Changes to a nanobody against a Halanaerobium protein

The target was a putative inosine-5'-monophosphate dehydrogenase from Halanaerobium.

Target sequence, possibly a single domain: MKVKEIMTKDPITIDIKSDVKEATRLLSYHNIGRLLVVKDKKLIGIVTDGDLMIEHERETPIKDFMSENLILINKNQTIKEAAQIMAEHQISGLPVVNDKKNLVGIITVEDIIYRYLAKK

Starting nanobody, numbered sequentially rather than by an antibody scheme: QVQLVETGGGLVQAGGSLRLSCVASGGTSSIDVVGWFRQAPGKERDFVAGINLGTGRTYYQDSVKGRFTISRDNAKNTVYLQMNSLKPEDTAVYYCKAFVPTGGAWGPSIVVWGRGTLVTVSS

Modelled complex:
């Protein structure tokens, strides 16, 4: 079974041109701790609520502090490969991209448990 | 589950130096960001310095810039605050704070505080 079959398709994103103010708003509004940074639909980075605790100027561009060393998976890879990457890096969620590196979803441990393992 | 312990506080003369340590235990590989805060008597906890453990990006409150240095030793699960040129106004209880991202739901990070260590700077 492939990642695209169980992934969440509408991940919350923020554009690379945004700032701390907009990132804080999105994290709070959606009650999440991570935002996927995109440029023209391509996944380029991630920002976290931890980052925003220490970034105290509201107009600081997110590109100045975002993480660019992303751990991600292609939508056509297997659920086993997703689980292996999560275990290897001790992480519970992966951005999902297509062959053009456009962001198409996220896959989480919860997706694997509830949509793959527990499926009847 | 993650626990933080600060050490290195004490009494020091103005102009002196101290090095604080924040030692993390219990599930530490997922810690994303660590910050140092301080609370002077009758004041709220104020941010002092922070570090992103993944990128190495550091941040300093203006009042400590050039005097304090935050650093990490990921192998020892320890974050340090080197405090130089200490002033009486640096007197406070110093706390470390960790953000632990929740993985499964991408929800808000779990926040963990240490117990604090007292720094007293005498003139």
């Amino acid at each position: 079974m492939k990642v695209k079959e169980i992934m969440t398709k509408d991940p919350i994103t923020i554009d690379i041109k945004s700032d701390v103010k907009e990132a804080t708003r999105l994290l709070s509004y959606h009650n999440i701790g991570r935002l996927l940074v995109v440029k023209d639909k391509k996944l380029i980075g991630i920002v976290t609520d931890g980052d925003l605790m220490i970034e105290h100027e509201r107009e600081t561009p997110i590109k100045d502090f975002m993480s660019e060393n992303l751990i991600l998976i292609n939508k056509n890879q297997t659920i086993k490969e997703a689980a292996q990457i999560m275990a290897e890096h001790q992480i519970s969620g992966l951005p999902v991209v297509n062959d053009k590196k456009n962001l198409v979803g996220i896959i989480t441990v919860e997706d694997i448990i509830y949509r793959y393992l527990a499926k009847k | 589950q993650v626990q933080l312990v600060e050490t290195g506080g004490g009494l020091v003369q103005a102009g002196g130096s101290l090095r604080l340590s924040c030692v993390a235990s219990g599930g530490t590989s997922s810690i994303d960001v660590v910050g140092w805060f301080r609370q002077a008597p009758g004041k709220e906890r104020d941010f002092v310095a922070g570090i992103n453990l993944g990128t190495g990006r550091t941040y300093y409150q203006d009042s400590v810039k050039g005097r304090f240095t935050i650093s990490r030793d990921n192998a020892k699960n320890t974050v340090y605050l080197q405090m130089n040129s200490l002033k009486p106004e640096d007197t406070a209880v110093y706390y470390c704070k960790a953000f632990v991202p929740t993985g499964g739901a991408w929800g808000p990070s779990i926040v963990v505080w240490g117990r604090g260590t007292l720094v007293t700077v005498s003139s």

Every structure and binding outcome here came from a computed prediction, not a measurement.

Round 1. The binder received leucine in place of Gly50 and proline in place of Ser109. Gly50 had grazed target Ile54, while Ser109 had hydrogen-bonded to target Asp49 through both backbone and side chain. Compared with the starting baseline, the variant showed a large loss of predicted affinity. It could not be placed reliably on the target. Proline has neither a backbone NH nor a hydroxyl, and leucine needs far more room than glycine, so either could have been responsible.

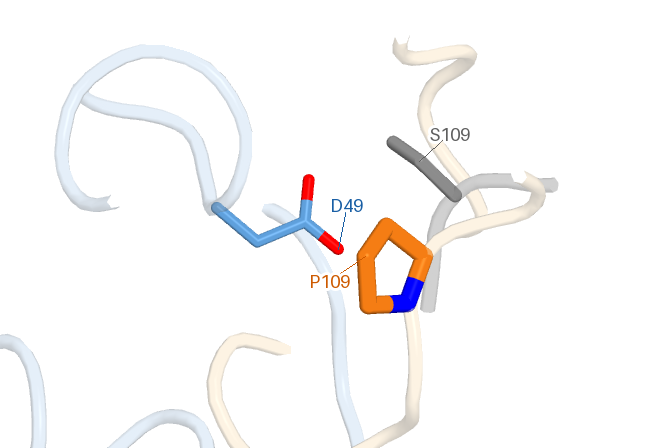
Proline in place of Ser109, laid onto the earlier pose beside target Asp49, with the old side chain gray, the new one orange and the target blue. These views use one predicted model apiece and draw its polar contacts as dashes; the text counts only contacts that most of the models share.

Round 2. Asparagine went in place of Tyr59, a CDR2 residue that had rested against target Ile54. The variant was predicted to perform far better than the baseline, and replaced it. Asn59 still touched Ile54 and added a hydrogen bond to its backbone, although binder Val33 lost contact with that residue. The short amide probably reached a backbone group that the long tyrosine could not use.

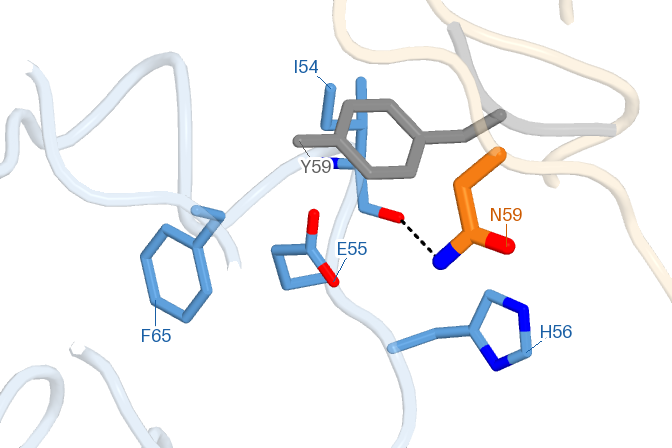
Asparagine in place of Tyr59, with target Ile54, Glu55, His56 and Phe65.

Round 3. This round put phenylalanine in place of Gly35, isoleucine in place of Trp106 and asparagine in place of Gly107. Gly35 had brushed target Met53, Trp106 had lain against target Arg34, Leu36, Ile46, Gly93 and Pro95, and both CDR3 residues had made backbone hydrogen bonds with target Gly33. The variant was modelled as binding far less tightly than the baseline. No dependable pose emerged, so crowding near Met53 could not be distinguished from damage to CDR3.

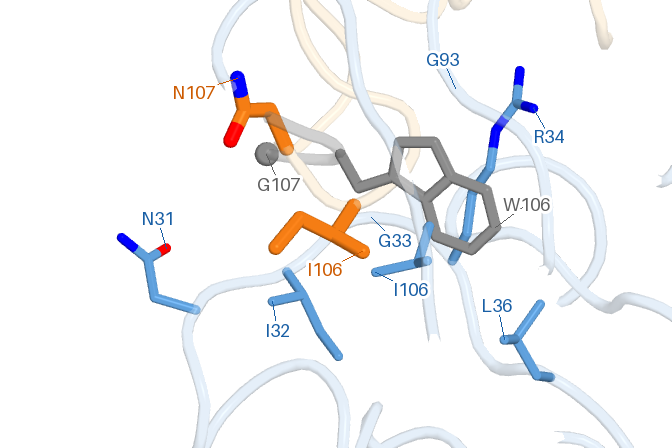
Isoleucine in place of Trp106 and asparagine in place of Gly107, near target Gly33, Arg34, Leu36 and Gly93.

Round 4. The changes were serine in place of Val33, alanine in place of Thr102 and aspartate in place of Gly107. Val33 had touched target Gly50, Thr102 had skimmed target Arg34 and Ser92, and Gly107 had bonded to target Gly33. In a word, the prediction was worse, and by a wide margin. The binding position was too uncertain for contacts to explain why.

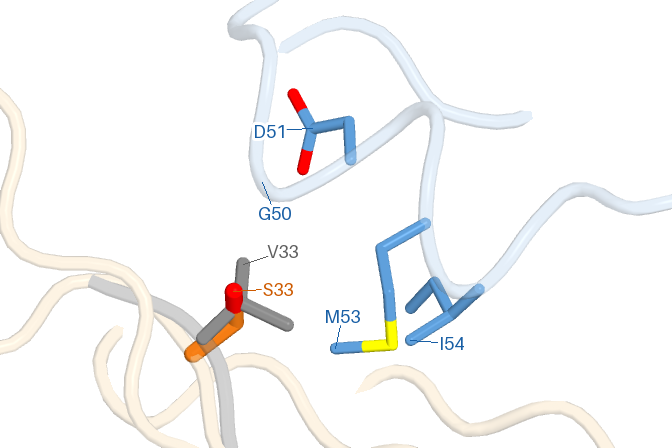
Serine in place of Val33, laid onto the earlier pose with target Gly50, Asp51, Met53 and Ile54.

Round 5. The binder took valine in place of Gly35, aspartate in place of Thr55 and glutamate in place of Gly103. The old residues had, respectively, grazed target Met53, touched target Ser67 and made a backbone hydrogen bond to target Ser92. Relative to the baseline, predicted affinity fell. Val35 settled against Met53, but Asp55 had no steady partner and Glu103 lost the Ser92 bond. Those losses may have outweighed the added contact.

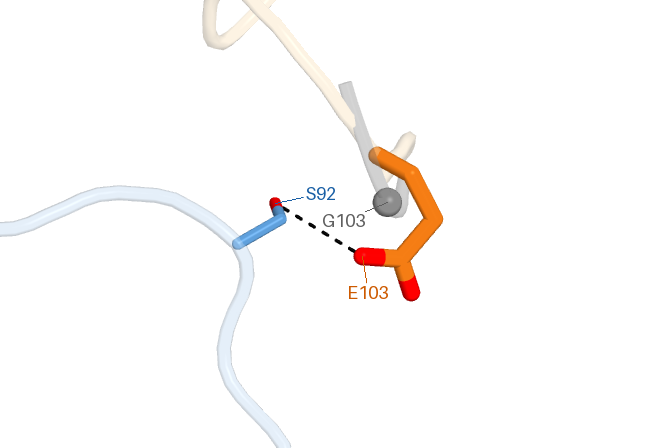
Glutamate in place of Gly103, beside target Ser92.

Round 6. Valine went in place of Ile51, at the fringe of target Ile54, and serine in place of Gly107, the backbone partner of target Gly33. The variant performed on par with the baseline in the prediction and was not kept. Val51 stayed peripheral, Ser107 gave up the Gly33 bond, and binder Asn59 gained one to target Glu55. The bond from position 107 therefore seemed dispensable.

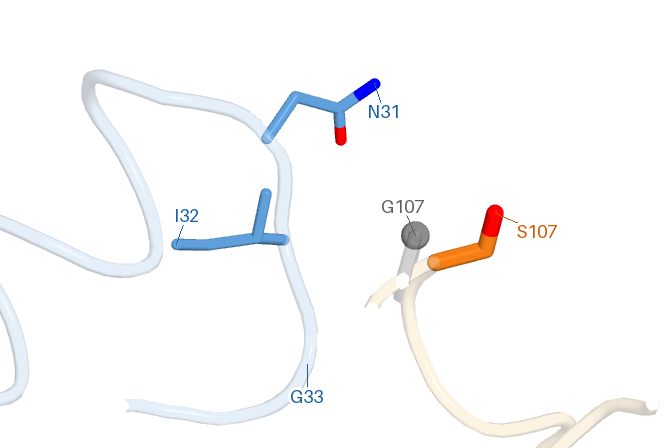
Serine in place of Gly107, with target Asn31, Ile32 and Gly33.

Round 7. Next came tyrosine in place of Ile51, which had only skimmed target Ile54, and histidine in place of Ser109, which had bonded to target Asp49. The variant was predicted to bind much less tightly than the baseline. His109 preserved the Asp49 bonds and Tyr51 remained marginal, but binder Asp32 and Thr55 lost their contacts with target Thr48 and Ser67, respectively. Either larger ring may have shifted the binder's seating.

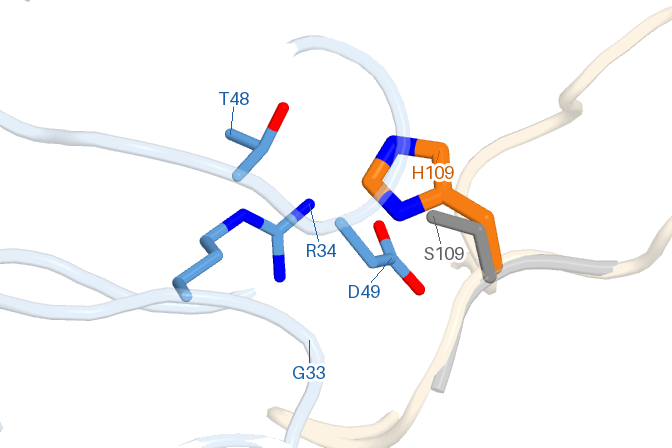
Histidine in place of Ser109, with target Gly33, Arg34, Thr48 and Asp49.

Round 8. The only change was tyrosine in place of Phe99, whose ring in CDR3 had covered target Asp49, Gly50 and Met53. The one-word summary of the prediction was neutral, and the baseline stood. Tyr99 covered the same residues, suggesting that the ring did the work and the hydroxyl was merely tolerated.

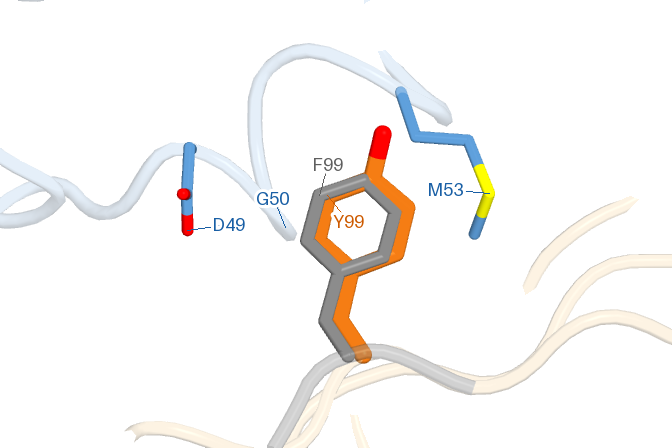
Tyrosine in place of Phe99, with target Asp49, Gly50 and Met53.

Round 9. The binder received phenylalanine in place of Pro101, which had lightly touched target Arg34, and valine in place of Ser109, the partner of target Asp49. Compared with the baseline, it showed a steep drop in computed affinity. No trustworthy pose was found. Valine cannot supply serine's side-chain hydrogen bond, though removing proline could also have loosened CDR3.

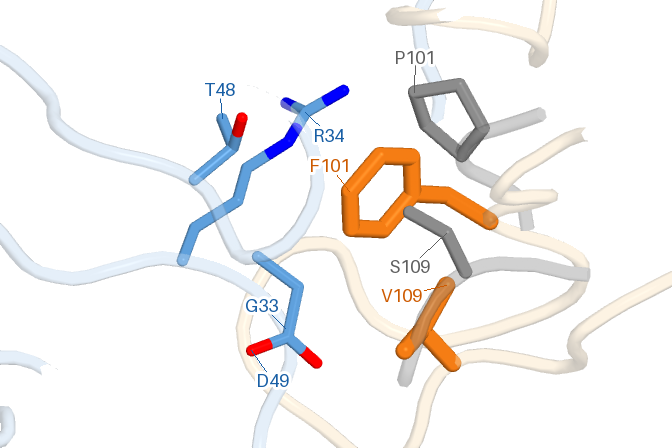
Phenylalanine in place of Pro101 and valine in place of Ser109, near target Gly33, Arg34, Thr48 and Asp49.

Round 10. Tyrosine in place of Phe99 returned, alongside phenylalanine in place of Trp106. Phe99 had covered target Asp49, Gly50 and Met53, and Trp106 had occupied the largely nonpolar patch around target Leu36 and Pro95. The variant was predicted to outperform the baseline, and both changes were carried forward. Phe106 kept the backbone bond to target Gly33 and traded target Ile46 for Leu94 and Ile106. Since Tyr99 alone had been neutral, the gain probably depended on the smaller ring fitting this patch better.

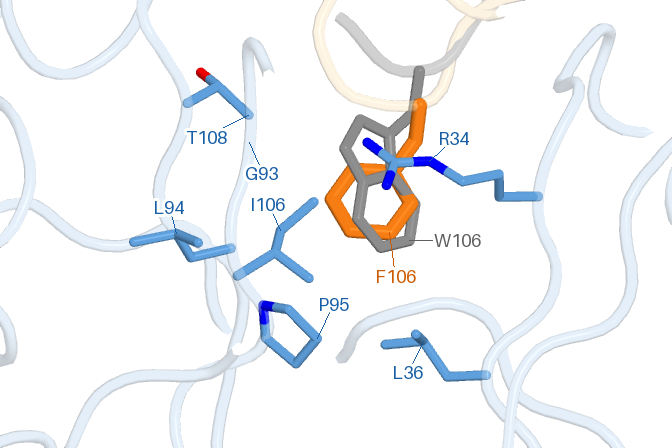
Phenylalanine in place of Trp106, with target Arg34, Leu36, Gly93, Leu94, Pro95 and Ile106.

Round 11. CDR3 took aspartate in place of Gly104, arginine in place of Pro108 and tyrosine in place of Ser109. Gly104 had brushed target Ser92 and Glu110, Pro108 had rested on target Asn31 and Ile32, and Ser109 had bonded to target Asp49. Modelled binding was less tight than the baseline's. Arg108 formed a salt bridge with Asp49, while Tyr109 kept the backbone bond but not the side-chain one. Losing that bond, or bringing an acid near Glu110, may have cost more than the bridge returned.

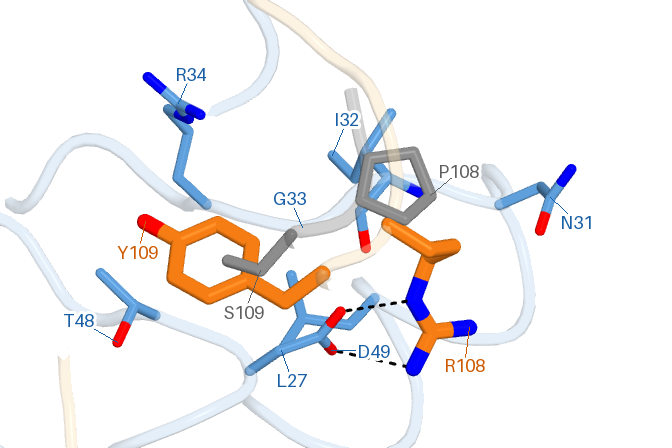
Arginine in place of Pro108 and tyrosine in place of Ser109, near target Asn31, Ile32, Gly33, Thr48 and Asp49.

Round 12. Glutamate went in place of Asp32 and valine in place of Ala105. Asp32 had hydrogen-bonded to target Thr48 close to the like-charged target Asp51, and Ala105 had skimmed target Ser92, Thr108 and Glu110. Put in a word, the predicted result was worse. Glu32 exchanged the Thr48 bond for a salt bridge with target Arg34, Val105 met target Arg34 and Gly93, and binder Phe47 left target Met53. The new contacts apparently did not make up for the old.

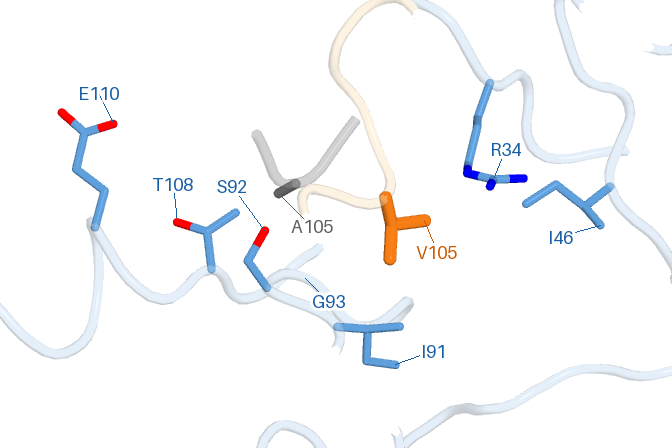
Valine in place of Ala105, with target Arg34, Ser92, Gly93, Thr108 and Glu110.

Round 13. The single change was isoleucine in place of the binder's Gly50, which had just reached target Ile54. Against the baseline, the binder showed a large predicted loss of affinity. Ile50 contacted target Met53 and Ile54, but the binder's framework rings, Phe37 and Phe47, came away from that helix. Glycine probably left the room those rings needed to reach it, which would also fit the leucine result in round 1.

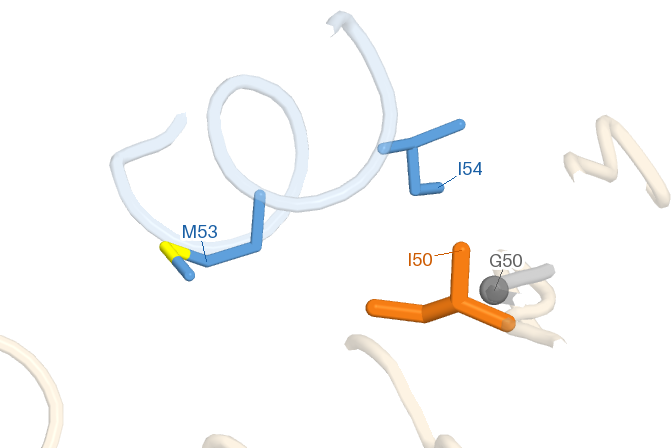
Isoleucine in place of binder Gly50, with target Met53 and Ile54.

Round 14. Glutamine went in place of Gly35, which had made glancing contact with target Met53. In the prediction, this variant performed far worse than the baseline. Gln35 hardly engaged Met53, and binder Phe37 and Phe47 again lost their hold on the helix. Together with the phenylalanine and valine variants, this suggested that position 35 served best without a side chain.

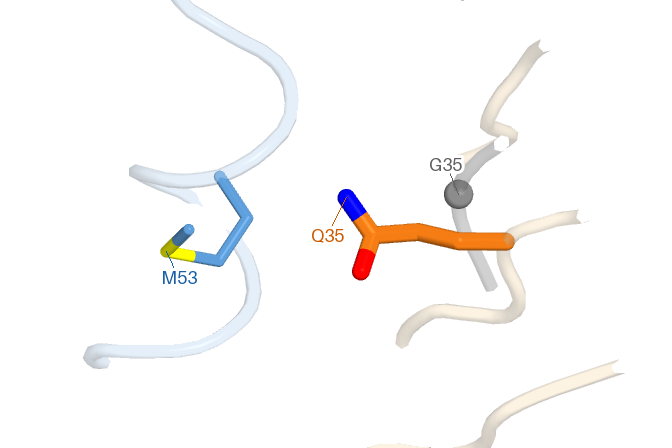
Glutamine in place of Gly35, beside target Met53.

Round 15. This round paired glutamate in place of Asp32, the partner of target Thr48, with arginine in place of Pro108, which had lain on target Asn31 and Ile32. The variant was expected to bind far less tightly than the baseline. Glu32 kept the Thr48 bond and Arg108 bridged to target Asp49, but binder Phe47, Phe106 and Gly107 lost contacts with target Met53, Gly93 and Gly33, respectively. Glu32 was a suspect after round 12, although it was never tried alone.

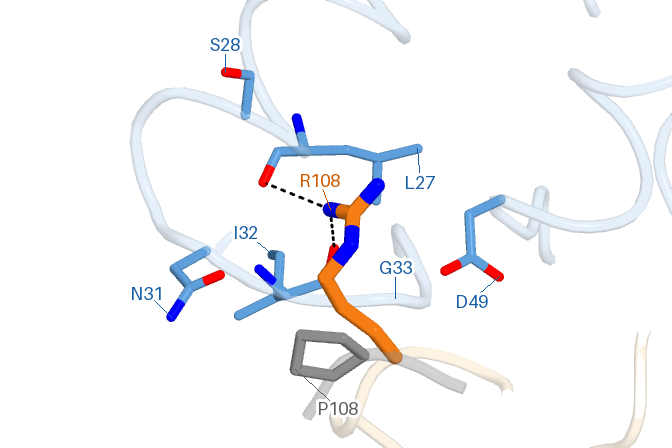
Arginine in place of Pro108, with target Leu27, Asn31, Ile32, Gly33 and Asp49.

Round 16. CDR3 received arginine in place of Pro101, valine in place of Ala105 and arginine in place of Pro108. Pro101 had lacked a steady partner, Ala105 had grazed target Ser92, Thr108 and Glu110, and Pro108 had touched target Asn31 and Ile32. The prediction, in a word, was better, and this became the baseline. Val105 nestled against target Leu36, Gly93, Leu94 and Ile106, while binder Phe106 reached target Pro11 and Ile12. Arg108 hydrogen-bonded to Asn31, and Arg101 sat near the like-charged target Arg34. Broader nonpolar coverage was a plausible reason, but Val105 and Arg108 had each appeared in losing variants, so only the combination could be credited.

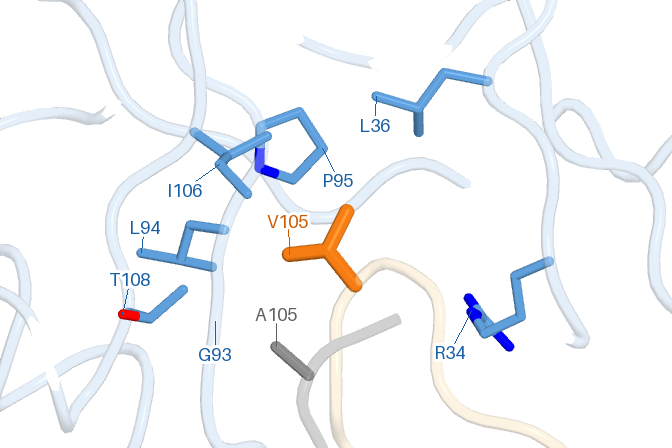
Valine in place of Ala105, with target Leu36, Gly93, Leu94, Pro95 and Ile106.

Round 17. Histidine went in place of Gly107, by then only brushing target Gly33 and Arg34, and tyrosine in place of Ser109, still bonded to target Asp49. Compared with the baseline, predicted affinity fell sharply. Tyr109 leaned on Asp49 without hydrogen bonding, His107 made little contact, and binder Val105 left target Leu36. The lost bonds and added bulk may together have unsettled CDR3.

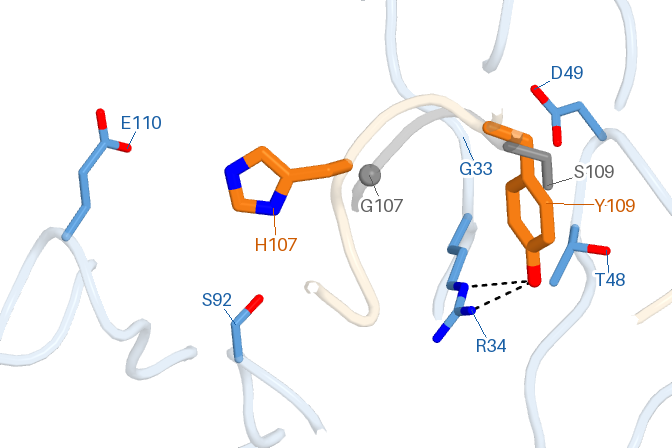
Tyrosine in place of Ser109 and histidine in place of Gly107, near target Gly33, Arg34, Asp49 and Ser92.

The best design overall came from round 16, with a confidently modelled interface and far better predicted binding than the start. It carried Asn59, Tyr99, Arg101, Val105, Phe106 and Arg108.

Final sequence: QVQLVETGGGLVQAGGSLRLSCVASGGTSSIDVVGWFRQAPGKERDFVAGINLGTGRTNYQDSVKGRFTISRDNAKNTVYLQMNSLKPEDTAVYYCKAYVRTGGVFGRSIVVWGRGTLVTVSS

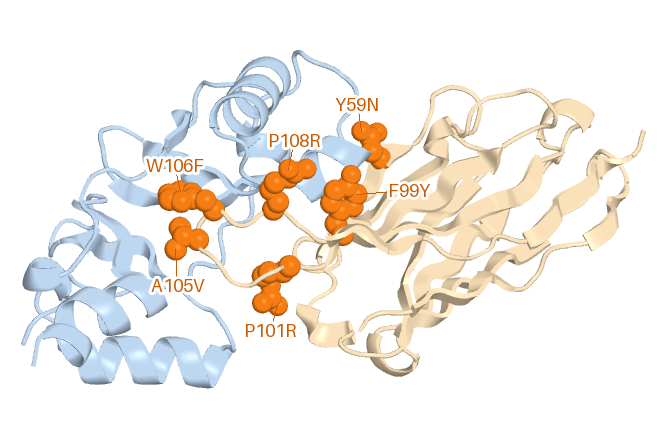
The final complex, with the target pale blue, the binder pale orange and side chains that differ from the start as orange spheres.

Around the target helix bearing Met53 and Ile54, the predictions favored aromatic rings at binder positions 37, 47 and 99, glycines at 35 and 50 to leave room, and asparagine at 59 to reach the Ile54 backbone. On the target patch around Leu36 and Ile106, they favored phenylalanine at binder position 106, joined by valine at 105 when it came with arginines at 101 and 108. Target Asp49 was best served by the small, hydrogen-bonding Ser109 of the binder.

The predictions disfavored added bulk at binder positions 35 and 50, and every variant that replaced Ser109 or lengthened Asp32, although those two positions were never changed alone. New salt bridges did not rescue variants that gave up established hydrogen bonds or nonpolar contacts.